# A nanobody at the helix end of a rhodanese-like domain

The surface covered by this nanobody, on a rhodanese-like domain from Bacillota, centered on the target's last helix and the short tail beyond it. A helix near the start of the chain and several neighboring polar side chains completed the site. The structures and outcomes described here were all computed, and remain plausible predictions that no measurement has verified.

Target sequence: MEISIDDFMKLVNPNIIDVRIPQKYNDNHIPGAININANSLLNSPEKYLNPSLTYYIYCQKGTSSKTLAQVLRVKGYQVFNIIGGYEAWILNS

Starting nanobody: QVQLVESGGGLAQAGGSLRLSCAASGRPISSLKMAWFRQPPGKEREFVAAGLKTEGSWYYADSVKGRFTISRDNAKNTVYLQMNSLKPEDTAVYYCAARDKSIRSFNLRLWYWGQGTQVTVSS

The two are predicted to dock like this:
């Protein structure tokens, strides 16, 4: 399941995860996002995610995070991909 | 209604520099979200740079960060893209794009687009 950037920006205090490398996160990120490496999230989601909470994840362009969101949903987590990723947020903000 | 006209494209040698201009009419650029895109030969249009919320701040794609810089001249209603340390991979048609800051939409078809200016970088 995915969310458009327009709909994402209407949310109040969403749980946001930036799955890009730390250098990109430290340079700039969606306000309020925490950085969790995509491989860490994939391999050990129970360390980071509460299955009762909804999370919104993004990568740079929204393509690799789409696949990650699908895998995490199969594992029982409520995870949405932000369509277009960080670039969409930059363009739309 | 906004019109954007790019200029300053042309031929450059690798390691050289070019400066592109995007002249806007119809609205002041201070009311617009400005961005640059490029379309390499045979490839999809890709993001180059965009204005950030903080005035005078710009976000650059990884492939151009540190080599390209943007400036603006509100009096001339123009945004500039200074391209340094050019590489053959920078060969593309460069597009200036804009939207009204008050209208938030990711749908790029709703943005105003210039006609594009060709940049060719030879080795």
């Amino acid at each position: 399941m995915e969310i458009s950037i327009d709909d994402f920006m209407k949310l109040v205090n969403p749980n946001i995860i930036d799955v890009r490398i730390p250098q990109k996160y430290n340079d700039n990120h969606i306000p309020g996002a925490i950085n969790i490496n995509a491989n860490s999230l994939l391999n050990s989601p129970e360390k980071y995610l509460n299955p009762s909470l909804t999370y919104y994840i993004y990568c740079q362009k929204g393509t690799s995070s789409k696949t990650l969101a699908q895998v995490l949903r199969v594992k029982g987590y409520q995870v949405f991909n932000i369509i277009g990723g960080y670039e969409a947020w930059i363009l739309n903000s | 209604q906004v019109q954007l006209v790019e200029s300053g494209g042309g031929l450059a040698q690798a390691g050289g520099s070019l400066r592109l201009s995007c002249a806007a009419s119809g609205r002041p650029i201070s009311s617009l979200k400005m961005a640059w895109f490029r379309q390499p030969p045979g490839k999809e249009r890709e993001f180059v740079a965009a204005g950030l919320k903080t005035e005078g701040s710009w976000y650059y794609a990884d492939s151009v960060k540190g080599r390209f810089t943007i400036s603006r001249d509100n009096a001339k209603n123009t945004v500039y893209l200074q391209m340094n340390s050019l590489k053959p991979e920078d060969t593309a048609v460069y597009y200036c794009a804009a939207r009204d800051k008050s209208i938030r939409s990711f749908n790029l078809r709703l943005w105003y687009w210039g006609q594009g200016t060709q940049v060719t970088v030879s080795s």

Residues are numbered sequentially along each chain, without an antibody numbering scheme. At the outset, the binder's Phe37, Phe47 and Trp111 gathered around the target's Leu91, while the binder's Lys33 hydrogen-bonded to the backbone of the target's Ile90 and Ser93. The binder's Asp62 and Lys65 formed salt bridges with the target's Lys24 and Asp27, respectively. Each design was made from the best one so far, called the baseline, and compared with it.

## CDR3 beside the helix end

The first substitution, S105R, replaced a binder serine that made a backbone hydrogen bond with the target's Asn92. By the model's reckoning, the variant was a stronger binder, and it became the baseline. Arg105 only grazed Asn92, but the binder's Arg104 gained a hydrogen bond to that residue's backbone as Arg99 lost one. The binder's Phe106 shifted from the target's Ile5 to Asp6. The benefit probably came from a resettling of the loop.

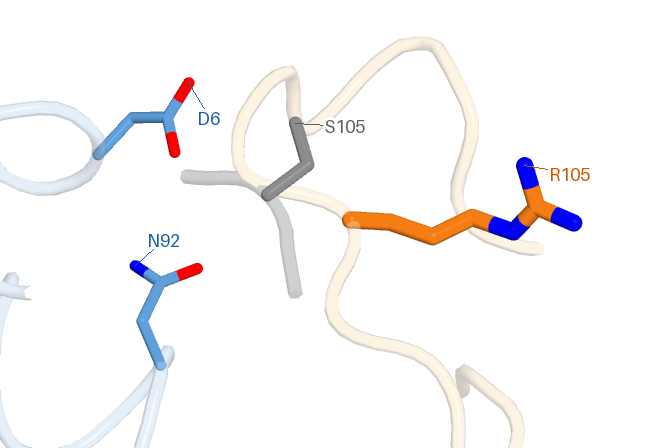
S105R near the target's Asp6 and Asn92, with the old side chain in gray, the new one in orange and target residues in blue. In every panel, a dashed line is a polar contact in that particular model; the discussion ignores those that don't recur across predictions.

The next design combined A50F, R99I and F106R. The binder's Ala50 had lightly touched the target's Ile90 and Leu91, Arg99 had hydrogen-bonded to the backbone of Leu91 and Ser93, and Phe106 had rested against Asp6 and Asn92. Together the substitutions were predicted to make binding much worse, and none was kept. No reliable pose emerged. Crowding at position 50 and lost hydrogen bonds at 99 were both plausible causes, but could not be separated.

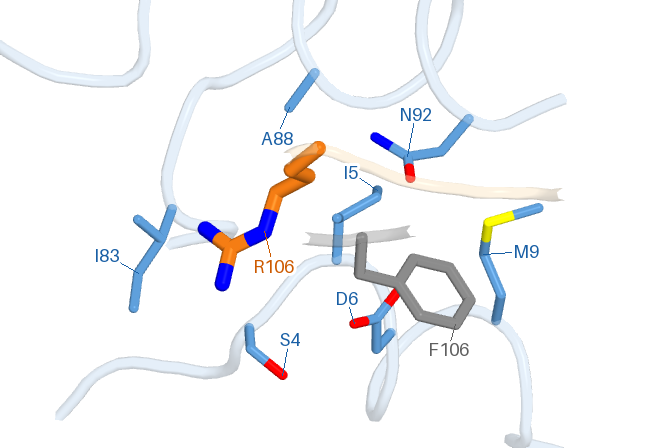
F106R, with target residues including Ile5, Asp6, Met9 and Asn92.

## CDR2 and CDR1 along the helix

Y59E changed a binder tyrosine that hydrogen-bonded to the target's Gln60 and lay against Tyr86 and Ile90. The predicted verdict on binding was unfavorable, so the baseline stood. Glu59 still touched Tyr86 and Ile90 and made a hydrogen bond to Tyr86, but it lost the bond to Gln60 and brought negative charge close to the target's Asp27. Repulsion probably added to the cost of giving up the phenol ring.

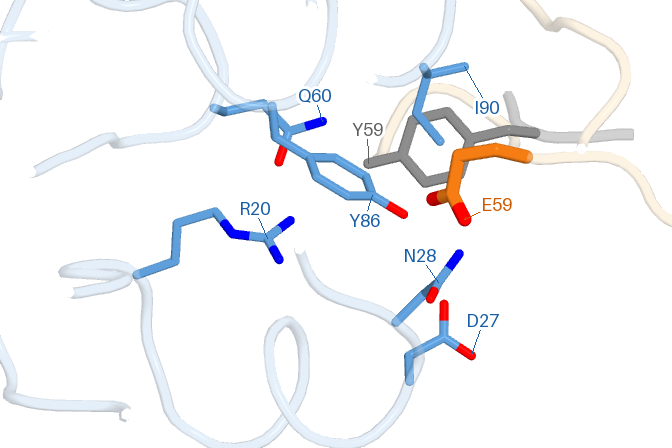
Y59E among the target's Asp27, Gln60, Tyr86 and Ile90.

The binder's Leu52, which just brushed the target's Asn28 and Ile90, was replaced in L52S. In this model, the substitution appeared to leave the nanobody much worse at binding, and it was dropped. The variant could not be placed with confidence. Such light contacts hardly explained the loss, though leucine may have supported CDR2 in a way that a small polar residue could not.

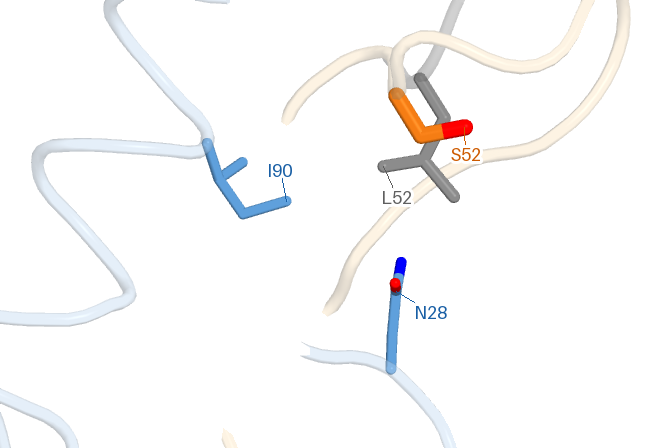
L52S beside the target's Asn28 and Ile90.

K33Y, A35V and F106I were made together. The binder's Lys33 had lain against the target's Leu91 while bonding to the backbone of Ile90 and Ser93, Ala35 had grazed Leu91, and Phe106 had touched Asp6 and Asn92. The model rated this variant a far weaker binder than the baseline, which was retained. There was no dependable pose. Backbone carbonyls at the end of a helix generally welcome a lysine's positive charge, so its removal was one suspect among the three changes.

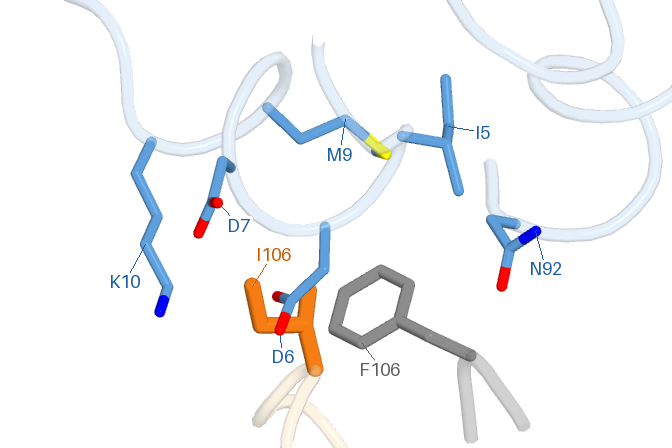
F106I near the target's Ile5, Asp6, Met9 and Asn92, with the variant laid onto the earlier design's pose.

## Between the two helices and around the tail

F106A alone removed the binder's aromatic ring from its place against the target's Asp6 and Asn92. This was predicted to make the nanobody bind much better, and the design became the baseline. Ala106 nestled against the target's Leu91 and Asn92, and the backbones of both Ala106 and the binder's Asn107 hydrogen-bonded to Asp6. The binder's Arg99 regained its bond to the Asn92 backbone, although Lys65 lost its salt bridge. The small side chain apparently let CDR3 approach closely enough to use its main chain.

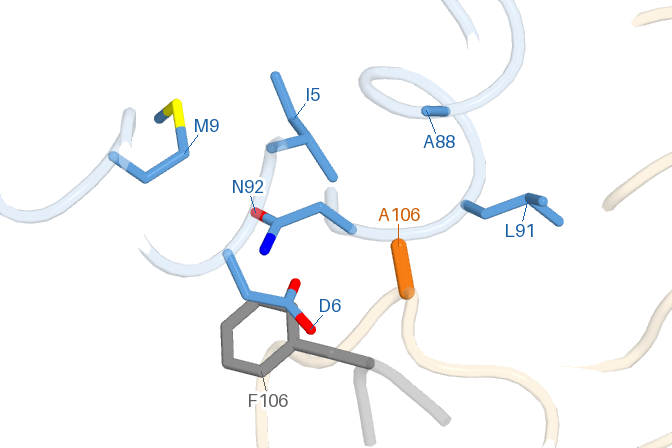
F106A, with the target's Ile5, Asp6, Ala88, Leu91 and Asn92.

K53L altered a binder lysine in CDR2 that had no persistent contact with the target. The computed verdict was strongly unfavorable, and the baseline was unchanged. Leu53 reached the target's Ser93 and the Lys65 salt bridge returned, but the binder's Ala106 lost its bond to Asp6 and its packing against Leu91 and Asn92. With CDR3 as it then stood, the new contact seemed to come at the expense of that loop's fit.

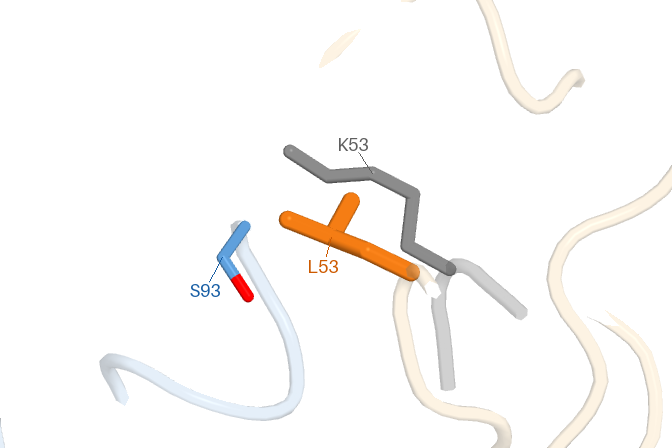
K53L beside the target's Ser93.

The binder's Arg109, changed in R109S, also lacked a steady partner on the target. In the model, the substitution left the nanobody far poorer at binding, and it was not adopted. Ser109 made no steady contact either, yet the binder's Arg99 lost its bond to the target's Asn92, and Ala106 lost its hold on Asp6 and Leu91. Arg109 may have helped to shape CDR3, although the contacts did not show how.

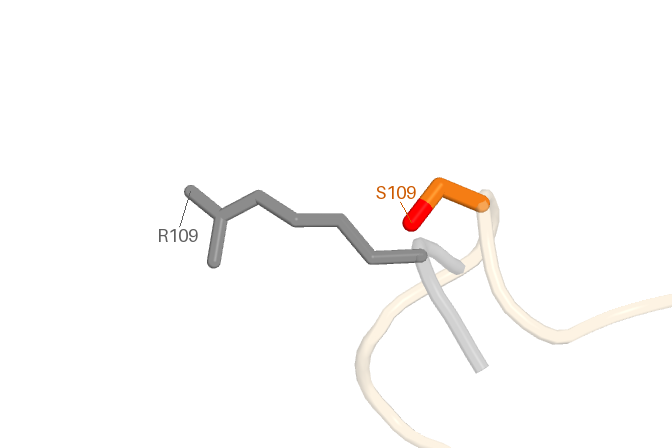
R109S, with no target residue close enough to be drawn.

R99N shortened a binder side chain that hydrogen-bonded to the backbone of the target's Leu91, Asn92 and Ser93. By the model's reckoning, the variant was a much weaker binder, so arginine stayed. Asn99 made no lasting contact, and the binder's Ala106 and Asn107 lost contacts as well. Asparagine can donate hydrogen bonds, but it probably lacked the reach and charge to cap the helix end.

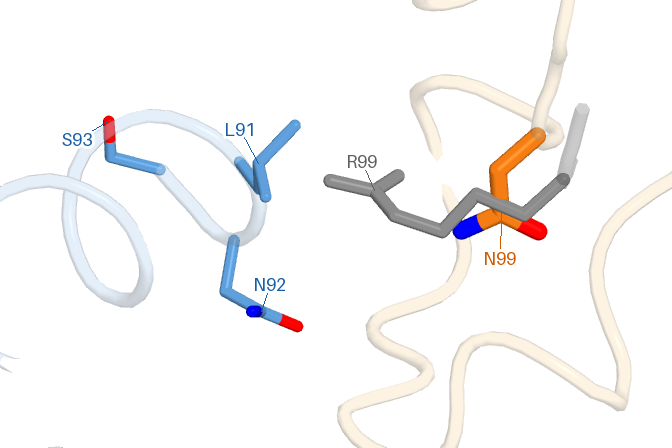
R99N facing the target's Leu91, Asn92 and Ser93.

## The Gln60 patch and the CDR3 contacts

One design joined Y59S, R105L and A106H. The binder's Tyr59 had engaged the target's Gln60, Tyr86 and Ile90; Arg105 had skimmed Asp6, Leu91 and Asn92; and Ala106 had bonded to Asp6 while fitting against Leu91 and Asn92. The combination was expected to bind far worse and was set aside. It yielded no trustworthy pose. Losing the ring at 59 or restoring bulk at 106 might each have been responsible.

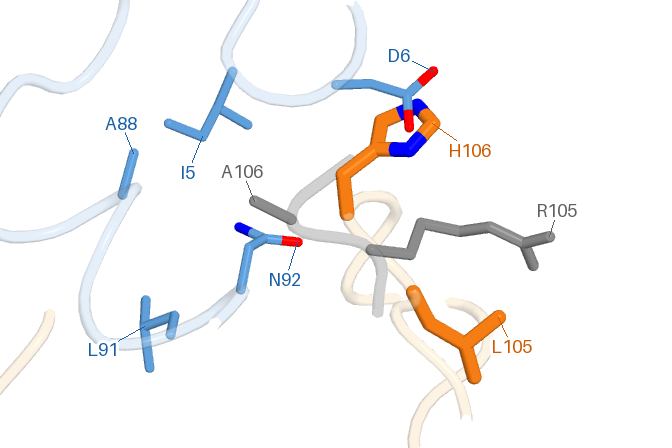
A106H and R105L near the target's Asp6, Ala88, Leu91 and Asn92.

Y59W put a larger ring in place of the binder's tyrosine at the target's Gln60, Tyr86 and Ile90. The modelled verdict on binding was very unfavorable, and tyrosine remained. Trp59 touched those residues and the target's Glu87, but made no hydrogen bond to Gln60. Across the interface, the binder's Ala106 lost its contacts with Asp6 and Leu91. Broader packing apparently could not replace the tyrosine's particular shape and hydroxyl.

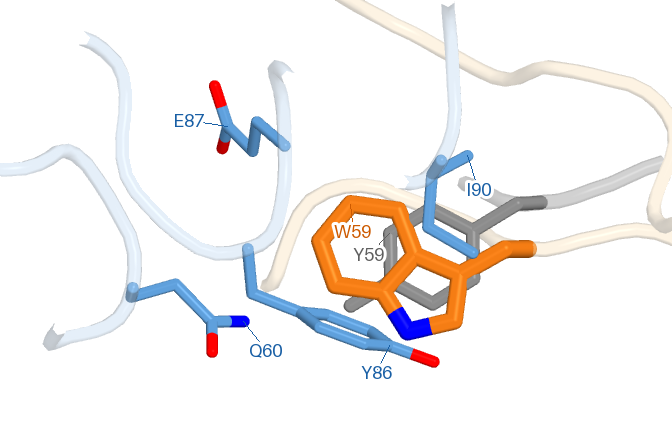
Y59W against the target's Gln60, Tyr86, Glu87 and Ile90.

R104Q, A106W and W111A all fell within CDR3. The binder's Arg104 had hydrogen-bonded to the target's Asn92, Ala106 had sat between Asp6, Leu91 and Asn92, and Trp111 had covered Leu91. In this model, the design appeared much worse at binding, and it was discarded. Gln104 and Ala111 had no steady contacts, while Trp106 lay against the target's Lys10 instead. The loop seemed to have left its seat, though no single substitution could be blamed.

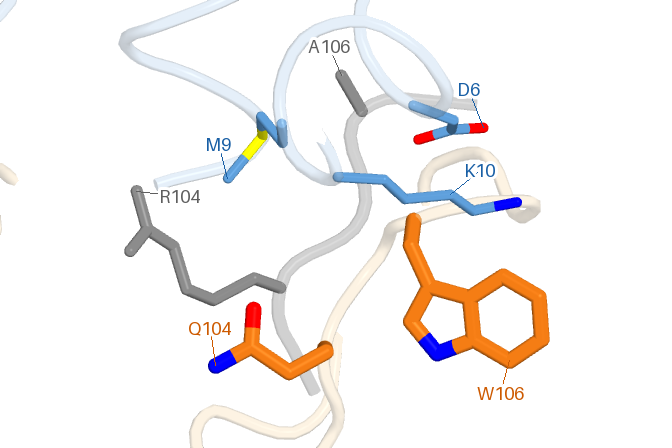
A106W and R104Q with the target's Asp6, Met9 and Lys10, the old binder laid onto the new pose.

R99I, now on its own, replaced the binder arginine that bonded to the backbone of the target's Leu91, Asn92 and Ser93. The model judged it a far weaker binder than the baseline, which stood. No convincing pose was found. An isoleucine side chain offers carbonyls neither a hydrogen bond nor a charge, so the result supported the capping role inferred for arginine.

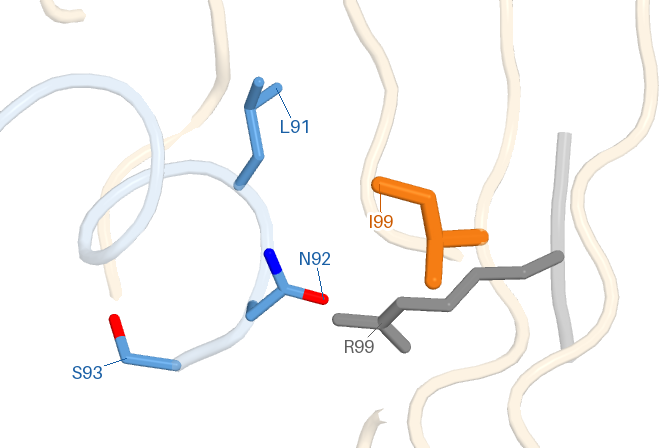
R99I, with the target's Leu91, Asn92 and Ser93.

Y59L offered an aliphatic side chain where the binder's tyrosine met the target's Gln60, Tyr86 and Ile90. It was predicted to make binding much worse and was not kept. The model did not settle on a pose. Leucine is hydrophobic, but it is shorter than tyrosine and probably could not span both the nonpolar patch and Gln60.

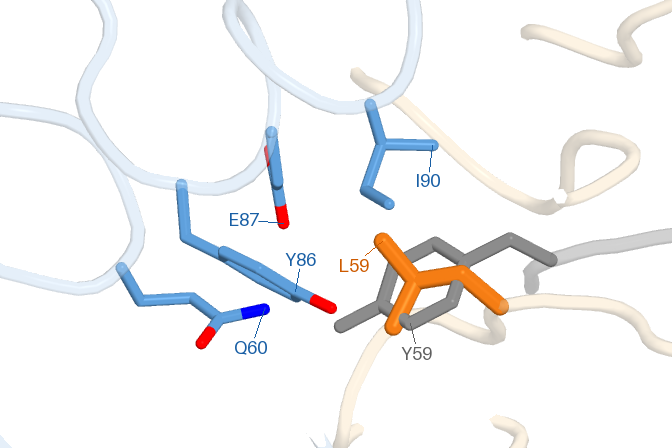
Y59L near the target's Gln60, Tyr86, Glu87 and Ile90.

Y59R exchanged the same tyrosine, with the same partners, for a long, positively charged residue. The predicted verdict was sharply unfavorable, and the baseline was retained. The pose was too uncertain to interpret. Arginine had length and hydrogen-bond donors, but its flexible chain was presumably a poor stand-in for a rigid ring against the target's Tyr86 and Ile90.

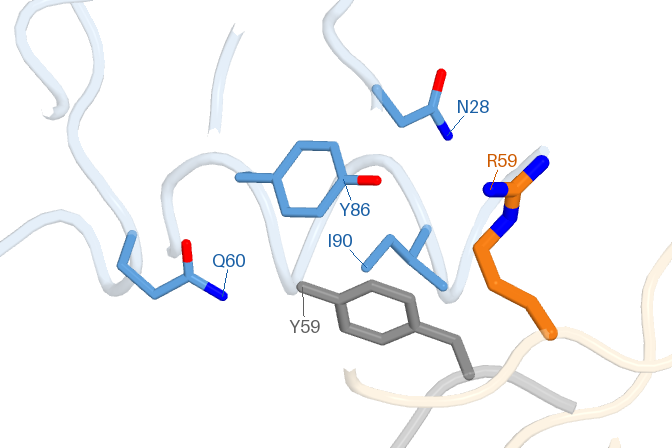
Y59R, with the target's Asn28, Gln60, Tyr86 and Ile90.

## The rim of the site

K53L, S102T and R105T were then combined. Neither Lys53 nor Ser102 of the binder had a steady target contact, and Arg105 only skimmed the target's Asp6, Leu91 and Asn92. In this model, the combination appeared to improve binding, and it became the baseline. Thr105 hydrogen-bonded to Asp6, Leu53 touched the target's Ser93, and Thr102 remained out of contact. The binder's Ala106 added packing against the target's Ala88, while Asn107 gave up its bond to Asp6. A short hydroxyl side chain suits a nearby carboxylate, but Thr105 was never tested alone. Since K53L had fared badly by itself, its effect seemed to depend on its companions.

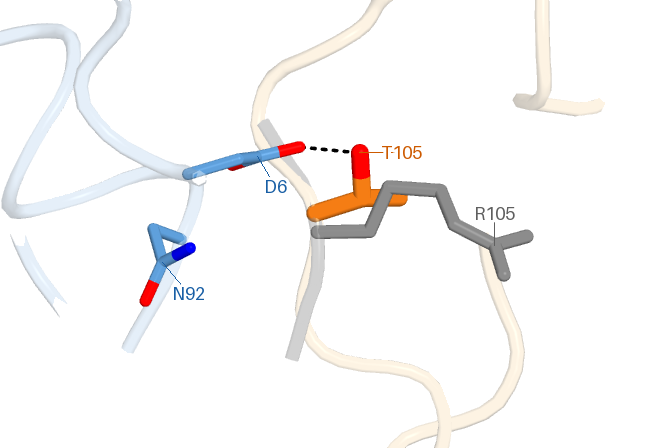
R105T beside the target's Asp6 and Asn92.

Y59L was repeated on this baseline, where the binder's tyrosine still bonded to the target's Gln60 and lay against Tyr86 and Ile90. By the model's reckoning, the variant was a weaker binder, and it was not carried forward. This time a pose was obtained, in which Leu59 retained only the Ile90 contact. The loss was smaller than before, perhaps because the rest of the interface held more firmly.

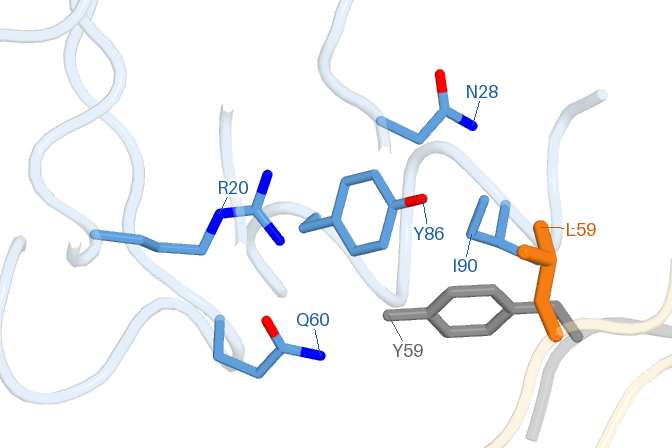
Y59L, with target residues including Gln60, Tyr86 and Ile90.

L53N placed a polar residue where the binder's leucine rested on the target's Ser93. It was predicted to leave binding about the same, and the baseline kept leucine. Asn53 only brushed Ser93, which suggested that hydrophobic packing there contributed little.

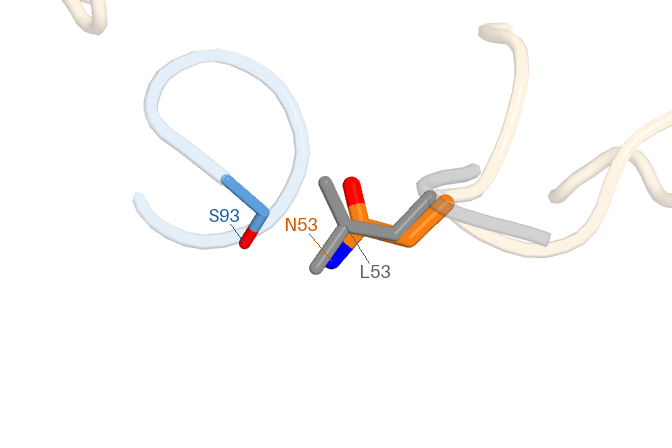
L53N next to the target's Ser93.

## The interface as a whole

The best design carried K53L, S102T, R105T and F106A relative to the start. It was predicted to bind far better than the starting nanobody, with a confidently modelled interface.

Final nanobody: QVQLVESGGGLAQAGGSLRLSCAASGRPISSLKMAWFRQPPGKEREFVAAGLLTEGSWYYADSVKGRFTISRDNAKNTVYLQMNSLKPEDTAVYYCAARDKTIRTANLRLWYWGQGTQVTVSS

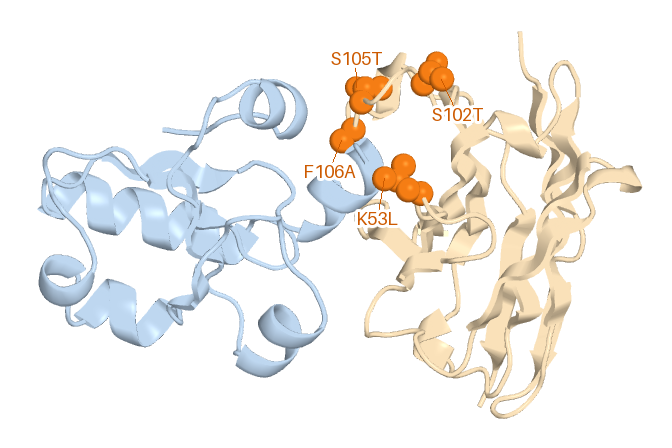
The final complex, with the target in pale blue, the binder in pale orange and the side chains that differ from the start as orange spheres.

The predictions favored a binder that enclosed the target's Leu91 and capped the backbone around it. The binder's Phe37, Phe47 and Trp111 supplied the aromatic enclosure, and Lys33 and Arg99 supplied long, positively charged hydrogen-bond donors. Arg104 engaged the target's Asn92, and Asp62 paired with its Lys24. Of these binder positions, only 99 was varied in isolation, and neither asparagine nor isoleucine could replace arginine.

At binder position 59, the predictions favored tyrosine over every alternative tried, probably because it combined packing on the target's Tyr86 and Ile90 with a hydrogen bond to Gln60. Position 106 did best with a small side chain that let the backbone reach the target's Asp6, and threonine at 105 fitted that arrangement. Position 53 accepted leucine or asparagine in the final background. The model argued against bulk at 106, negative charge near the target's Asp27, and serine in place of the binder's Leu52 or Arg109, both of which seemed to matter despite little or no direct contact.